# Substitutions in a nanobody directed at an MPN domain-containing protein

The target was a bacterial MPN domain-containing protein, possibly one domain of it: MQVQEQEPFKLEVVSVRLVKDAPLFSDHKITSPQDAVKVVGDFLCEMDREVVCVINLKSDGTPINCNIVSIGAINQTIAEPRELFKSSILSNAAGMIMVHNHPSGELVPSRQDVLMTHRILELTELMGIRLADHVIVGGDNSQYFSFSEKKLLQYPSFSFTADYNELDFGKTAMVAEKGKAR

The starting binder was a nanobody (VHH): QVQLVETGGGLVQPGGSLRLSCTASGFSFERYKMNWVRQAPGKGLEWLSRILEIPGYKKYADSVKGRFTISRDNAKNTLYLQMNSLQPDDTAVYFCARSEDRKGTDSLNFDSWGQGTQVTVSS

Here is the predicted structure of the unmutated complex.
């Protein structure tokens, strides 16, 4: 009986980059939901499953690129934030617009769409990549739903303080401070 | 001026293959959805396939799904149709067509058409 030697784990050294596919075009800066829909709406409305386009922007609305993120239809899974932000981070985007389709043509956000949008708003404030809008398209692309136009986008405020003396590390980690009022 | 020119048609035996090309000029090819349509003798127009602005996104009619492959080369302004497992009922004039913006494939109201190329499948 031979004893099999364990081989070492290999750590491949990799580079991280965006790879260009085919371009989409905008004749002007993207500063409204109509601008975004003109770029991606006709494309998205032809999809037979939910797909999200993330349009990455400079601070003045100049488009950088567009990333297509497929949302799985199985179990109605919410798109993972890491997939939605990947292109924005690698692009050093100042802002992003999410545009996604409903294959049914229904433009009203689902409960999961609202939860996803709220979660992304919280993450964008942390990451410094503004969520400019979330737009829903469908049907013949004659209409759209915009969270921004409906005044549904609210940025959360942080409750975490960077003031070291106000942080609670627990009883085993704390040193009592004399004279501090509660 | 918009021009679409199809080539690659010809005579082929049943089970054979052909590759059609459509060379586009006079417009920004990469900004448009492109289609293949055919007309069999004595029949109406039949939409076959559509490729979106992003070349990985393709649609096929049930009659050709699995046998035909649409593709595009935006650098060469060329649309392709690879046709495999050809049968006698694939005999037709094949056209490439440019889609109108914001219109689906449920109408054959494309805004530009080529002259067509004849494909004949016979033993």

Residues are numbered sequentially along each chain, not by an antibody scheme. The modelled site comprised the target's helical residues D42, F43, C45 and E46, strand residue I68, and loop residues D21 to F25, D27, M47 and G139 to N141.

All structures and effects described here came from computation, not experiment. Each variant was compared with the parent sequence, the best design up to that round. The starting nanobody could not be placed reliably on the target.

## Round 1: R50->Y

The sequence containing R50->Y was predicted to bind the target more loosely. The substitution exchanged a positive charge in the binder's CDR2 for an aromatic ring. Neither version had a dependable pose, so contacts could not explain the decline. The parent sequence was kept.

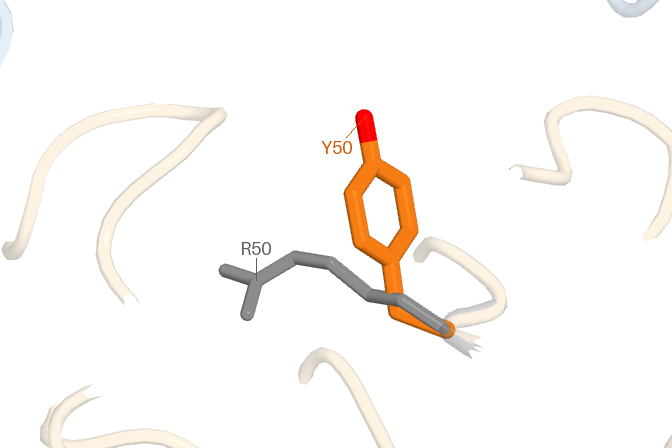
R50->Y, with the old binder overlaid on the new pose, the old side chain gray and the new orange; target residues, otherwise blue, are too distant to appear. In every panel, a dashed line is a polar contact in that particular model; the text counts only contacts that most of the models share.

## Round 2: K33->R/Y57->I

The K33->R/Y57->I mutant looked like a step backward in the predictions. It preserved a positive charge in CDR1 and replaced a CDR2 ring with a branched aliphatic group. Placement remained uncertain, and neither substitution could be blamed individually. Both were dropped.

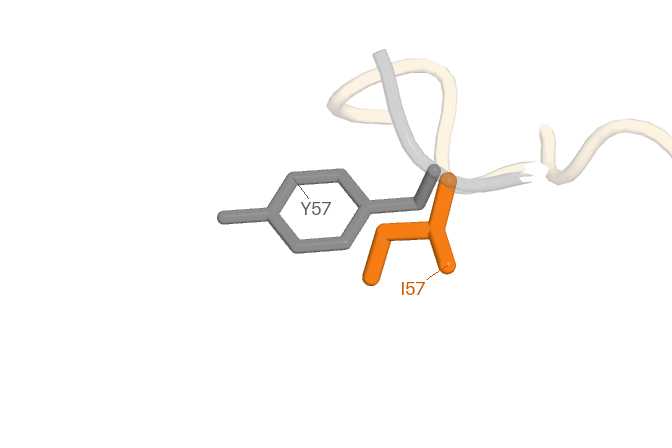
Y57->I, with the old binder overlaid on the new pose and no target residue near enough to draw.

## Round 3: R102->G

The computed consequence of R102->G was roughly preserved binding. Removing this long, charged CDR3 side chain left the pose unresolved, with no contacts to interpret. The starting design remained the parent sequence.

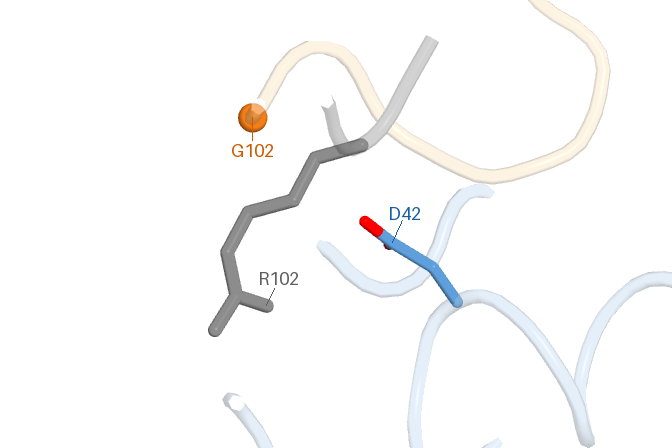
R102->G beside target D42, with the old binder overlaid on the new pose.

## Round 4: D101->R

Predicted binding with D101->R improved. The nanobody now took a defined position, although R101 in CDR3 made no persistent contact with the target. Reversing the charge may have suited the acidic site, but no direct interaction accounted for the gain. The substitution was carried forward.

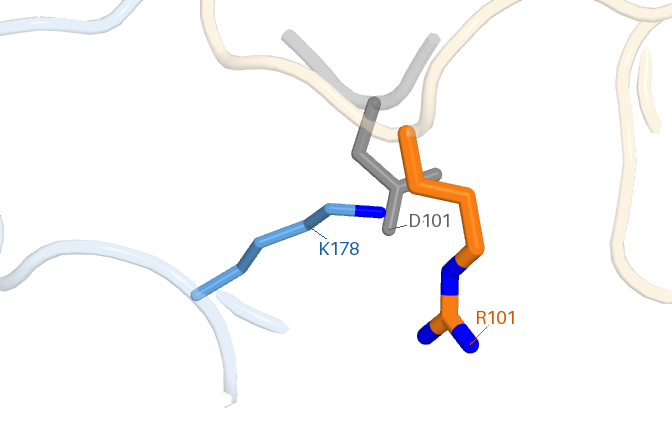
D101->R and target K178, with the old binder overlaid on the new pose.

## Round 5: L52->V

The sequence containing L52->V was predicted to bind far more loosely. In the parent sequence, L52 of CDR2 rested against target F43 and E46; with valine, the complex lost its defined arrangement. Valine is shorter and branches nearer the backbone, so it probably could not fill the same space against the helix. Leucine stayed.

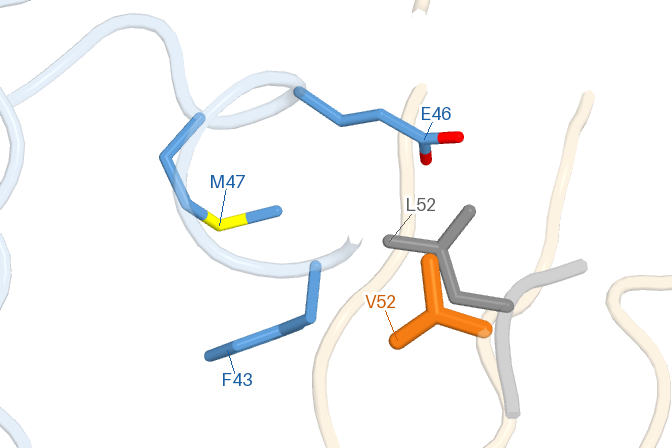
L52->V with target F43, E46 and M47.

## Round 6: I54->L/Y57->S

The modelled I54->L/Y57->S mutant looked like a large step backward. In CDR2, I54 had lain against target L24 and F43, while Y57 covered F43, M47 and I68. The variant could not be positioned reliably. Losing a ring from this hydrophobic patch was a plausible cause, though altered branching at position 54 may also have mattered. Neither substitution was retained.

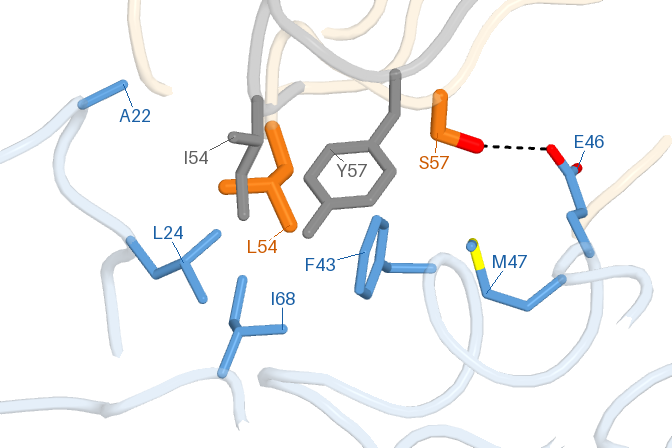
I54->L/Y57->S with target A22, L24, F43, E46, M47 and I68.

## Round 7: G56->R/R102->G

The predicted consequence of G56->R/R102->G was strengthened binding. In CDR2, G56 had lacked a stable partner, whereas R56 formed a salt bridge with target D21. In CDR3, R102 had only grazed target D42, whereas G102 hydrogen-bonded to it through the backbone.

Either interaction could have contributed. R102->G alone had been neutral, but in an earlier parent sequence with no settled pose, so that comparison could not apportion the gain. Both substitutions were carried forward.

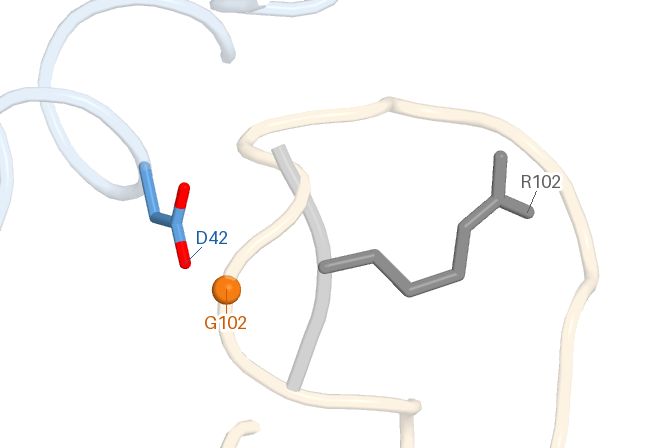
R102->G beside target D42.

## Round 8: T105->P

Computed binding with T105->P held about level. T105 in CDR3 had brushed target E46 and D140, while proline nestled against C45, E46, G139 and D140. The broader contact brought no clear benefit, and threonine was kept.

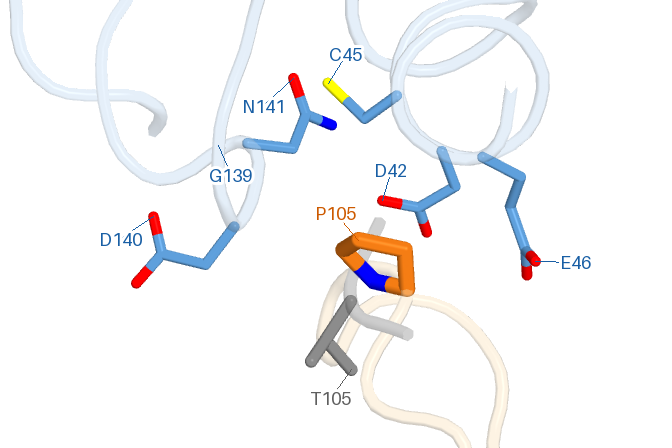
T105->P with target D42, C45, E46 and G139 to N141.

## Round 9: R31->H

The sequence containing R31->H was expected to bind more loosely. R31 in CDR1 had both leaned on target F25 and formed a salt bridge with D27. Histidine, shorter and mostly uncharged at neutral pH, kept only the F25 contact, suggesting that the ion pair mattered. Arginine stayed.

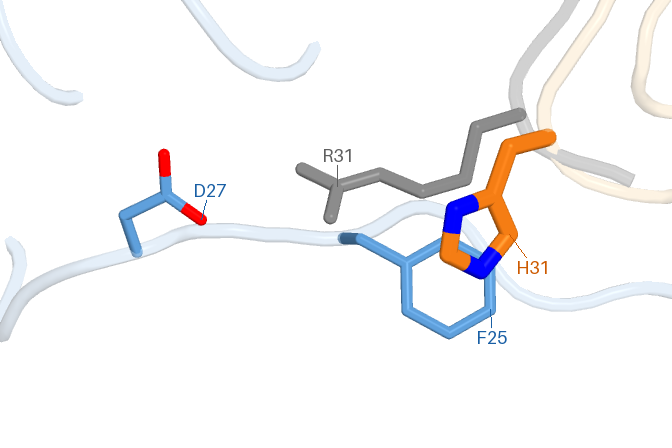
R31->H with target F25 and D27.

## Round 10: E53->Q

The E53->Q mutant looked like a large improvement in the predictions. E53 in CDR2 had made only glancing contact with target A22, L24, D42 and F43. Glutamine settled against L24 and hydrogen-bonded to D42. Elsewhere, binder I54 gained packing against target A22, and the G102 backbone gained a hydrogen bond to target N141.

Glutamine has nearly the shape of glutamate, but is neutral and can donate hydrogen bonds. It probably turned repulsion from D42 into attraction, letting the neighbouring residues seat more closely. This variant became the parent sequence.

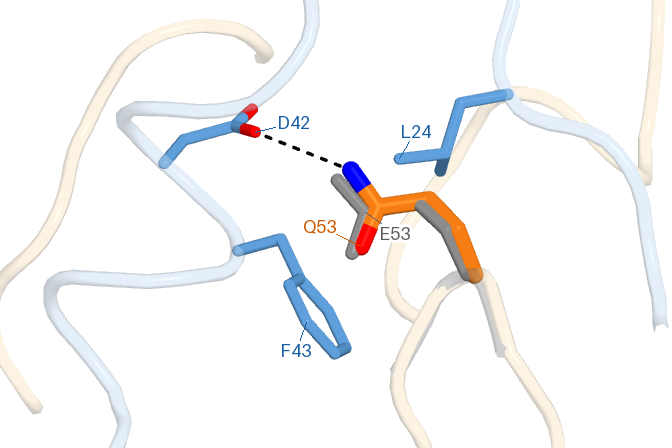
E53->Q with target L24, D42 and F43, the old binder overlaid on the new pose.

## Round 11: D106->S

The modelled consequence of D106->S was essentially unchanged binding. Neither residue at this CDR3 position engaged the target consistently, so removing a negative charge apparently mattered little here. The substitution was not adopted.

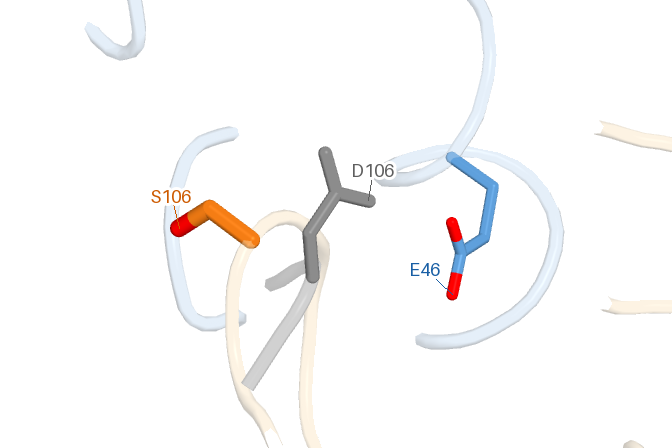
D106->S and target E46.

## Round 12: G104->D

Predicted binding with G104->D worsened. G104 in CDR3 had shared a backbone-to-backbone hydrogen bond with target D140, which aspartate merely skimmed. Added bulk, repulsion between carboxylates or loss of glycine's conformational freedom could each have prevented the close approach. Glycine was retained.

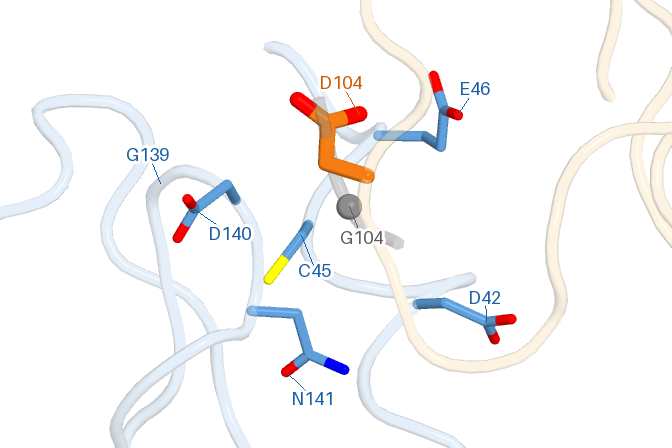
G104->D with target D42, C45, E46 and G139 to N141.

## Round 13: K33->S/L52->V

The sequence containing K33->S/L52->V was computed to bind far more loosely. Binder K33 had packed against target D42 and E46, hydrogen-bonded to the D42 backbone and formed a salt bridge with E46. L52 had adjoined target F43 and E46. No trustworthy pose survived the double substitution.

Serine lacks lysine's reach and charge, but L52->V alone had already been severely damaging, so the cost of K33->S remained unknown. Both were discarded.

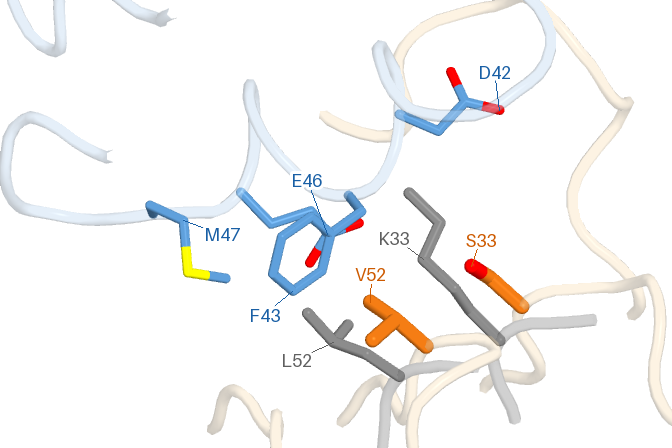
K33->S/L52->V with target D42, F43, E46 and M47.

## Round 14: R50->Y

Made in the current parent sequence, the R50->Y mutant looked like a large predicted step backward. R50 had formed a salt bridge with target E46, whereas tyrosine found no lasting partner. Binder K33 also lost its packing and hydrogen bond with target D42, and Q53 lost its packing against L24.

New contacts, from binder P55 to target A22 and a salt bridge from R101 to D42, did not compensate. The pattern suggested that R50 helped hold the interface in register, and it was kept.

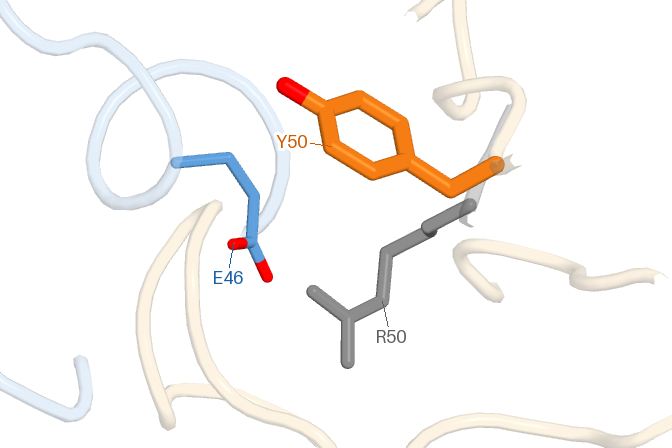
R50->Y beside target E46.

## Round 15: Q53->N/T105->N

Modelled binding with Q53->N/T105->N worsened sharply. N53 only brushed target A22 and L24, giving up glutamine's L24 packing and D42 hydrogen bond. The contacts from binder I54 to A22 and from G102 to N141 also disappeared. N105 packed against target E46, which threonine had touched only lightly.

An amide one methylene too short at position 53 was a likely explanation, although neither substitution was tested alone. The parent sequence stood.

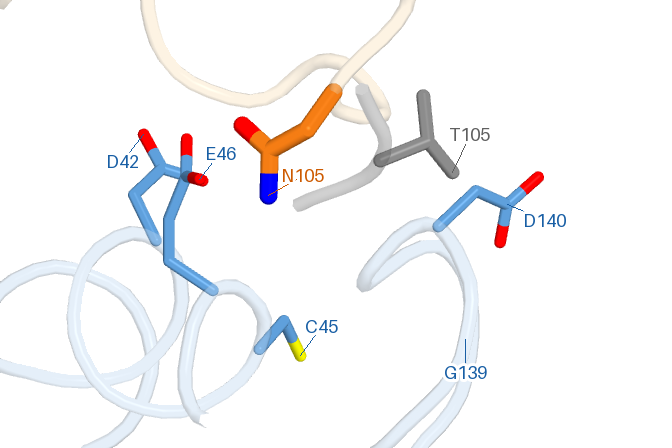
T105->N with target D42, C45, E46, G139 and D140.

## The resulting design: E53->Q/G56->R/D101->R/R102->G

The best of the series was the round 10 variant, which had a confidently modelled interface and was predicted to bind far better than the starting nanobody.

Its sequence was: QVQLVETGGGLVQPGGSLRLSCTASGFSFERYKMNWVRQAPGKGLEWLSRILQIPRYKKYADSVKGRFTISRDNAKNTLYLQMNSLQPDDTAVYFCARSERGKGTDSLNFDSWGQGTQVTVSS

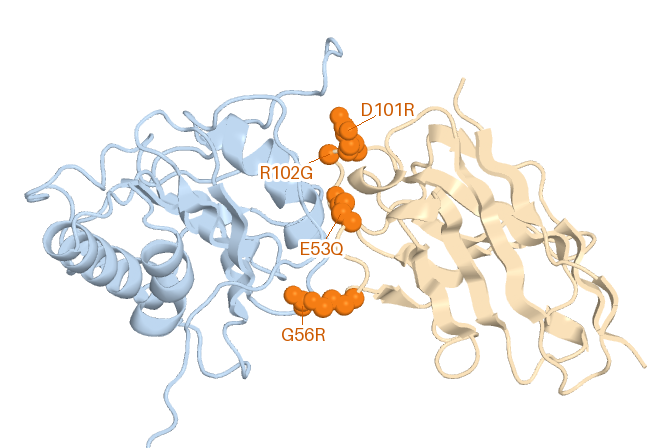
The whole complex, with the target pale blue, the binder pale orange and the side chains that differ from the start as orange spheres.

## What the target wanted from a binder

The predictions favored long, positive side chains facing the target's acids: binder R31 at D27, R56 at D21, and K33, R50 and K59 around E46. Arginine was also preferred to aspartate at position 101, despite lacking a steady contact.

They favored a hydrophobic core in CDR2, with L52, I54 and Y57 surrounding target F43, while binder E30 and R31 covered F25. Position 53 did best with glutamine, a neutral hydrogen-bond donor long enough to reach target D42. In CDR3, glycines at 102 and 104 supplied backbone hydrogen bonds to target D42, N141 and D140.

The predictions argued against trimming the hydrophobic core, removing the salt bridges of R31 or R50, and placing acids at binder positions 53 or 104. Extra packing from proline at 105 and loss of the charge at 106 offered no clear advantage.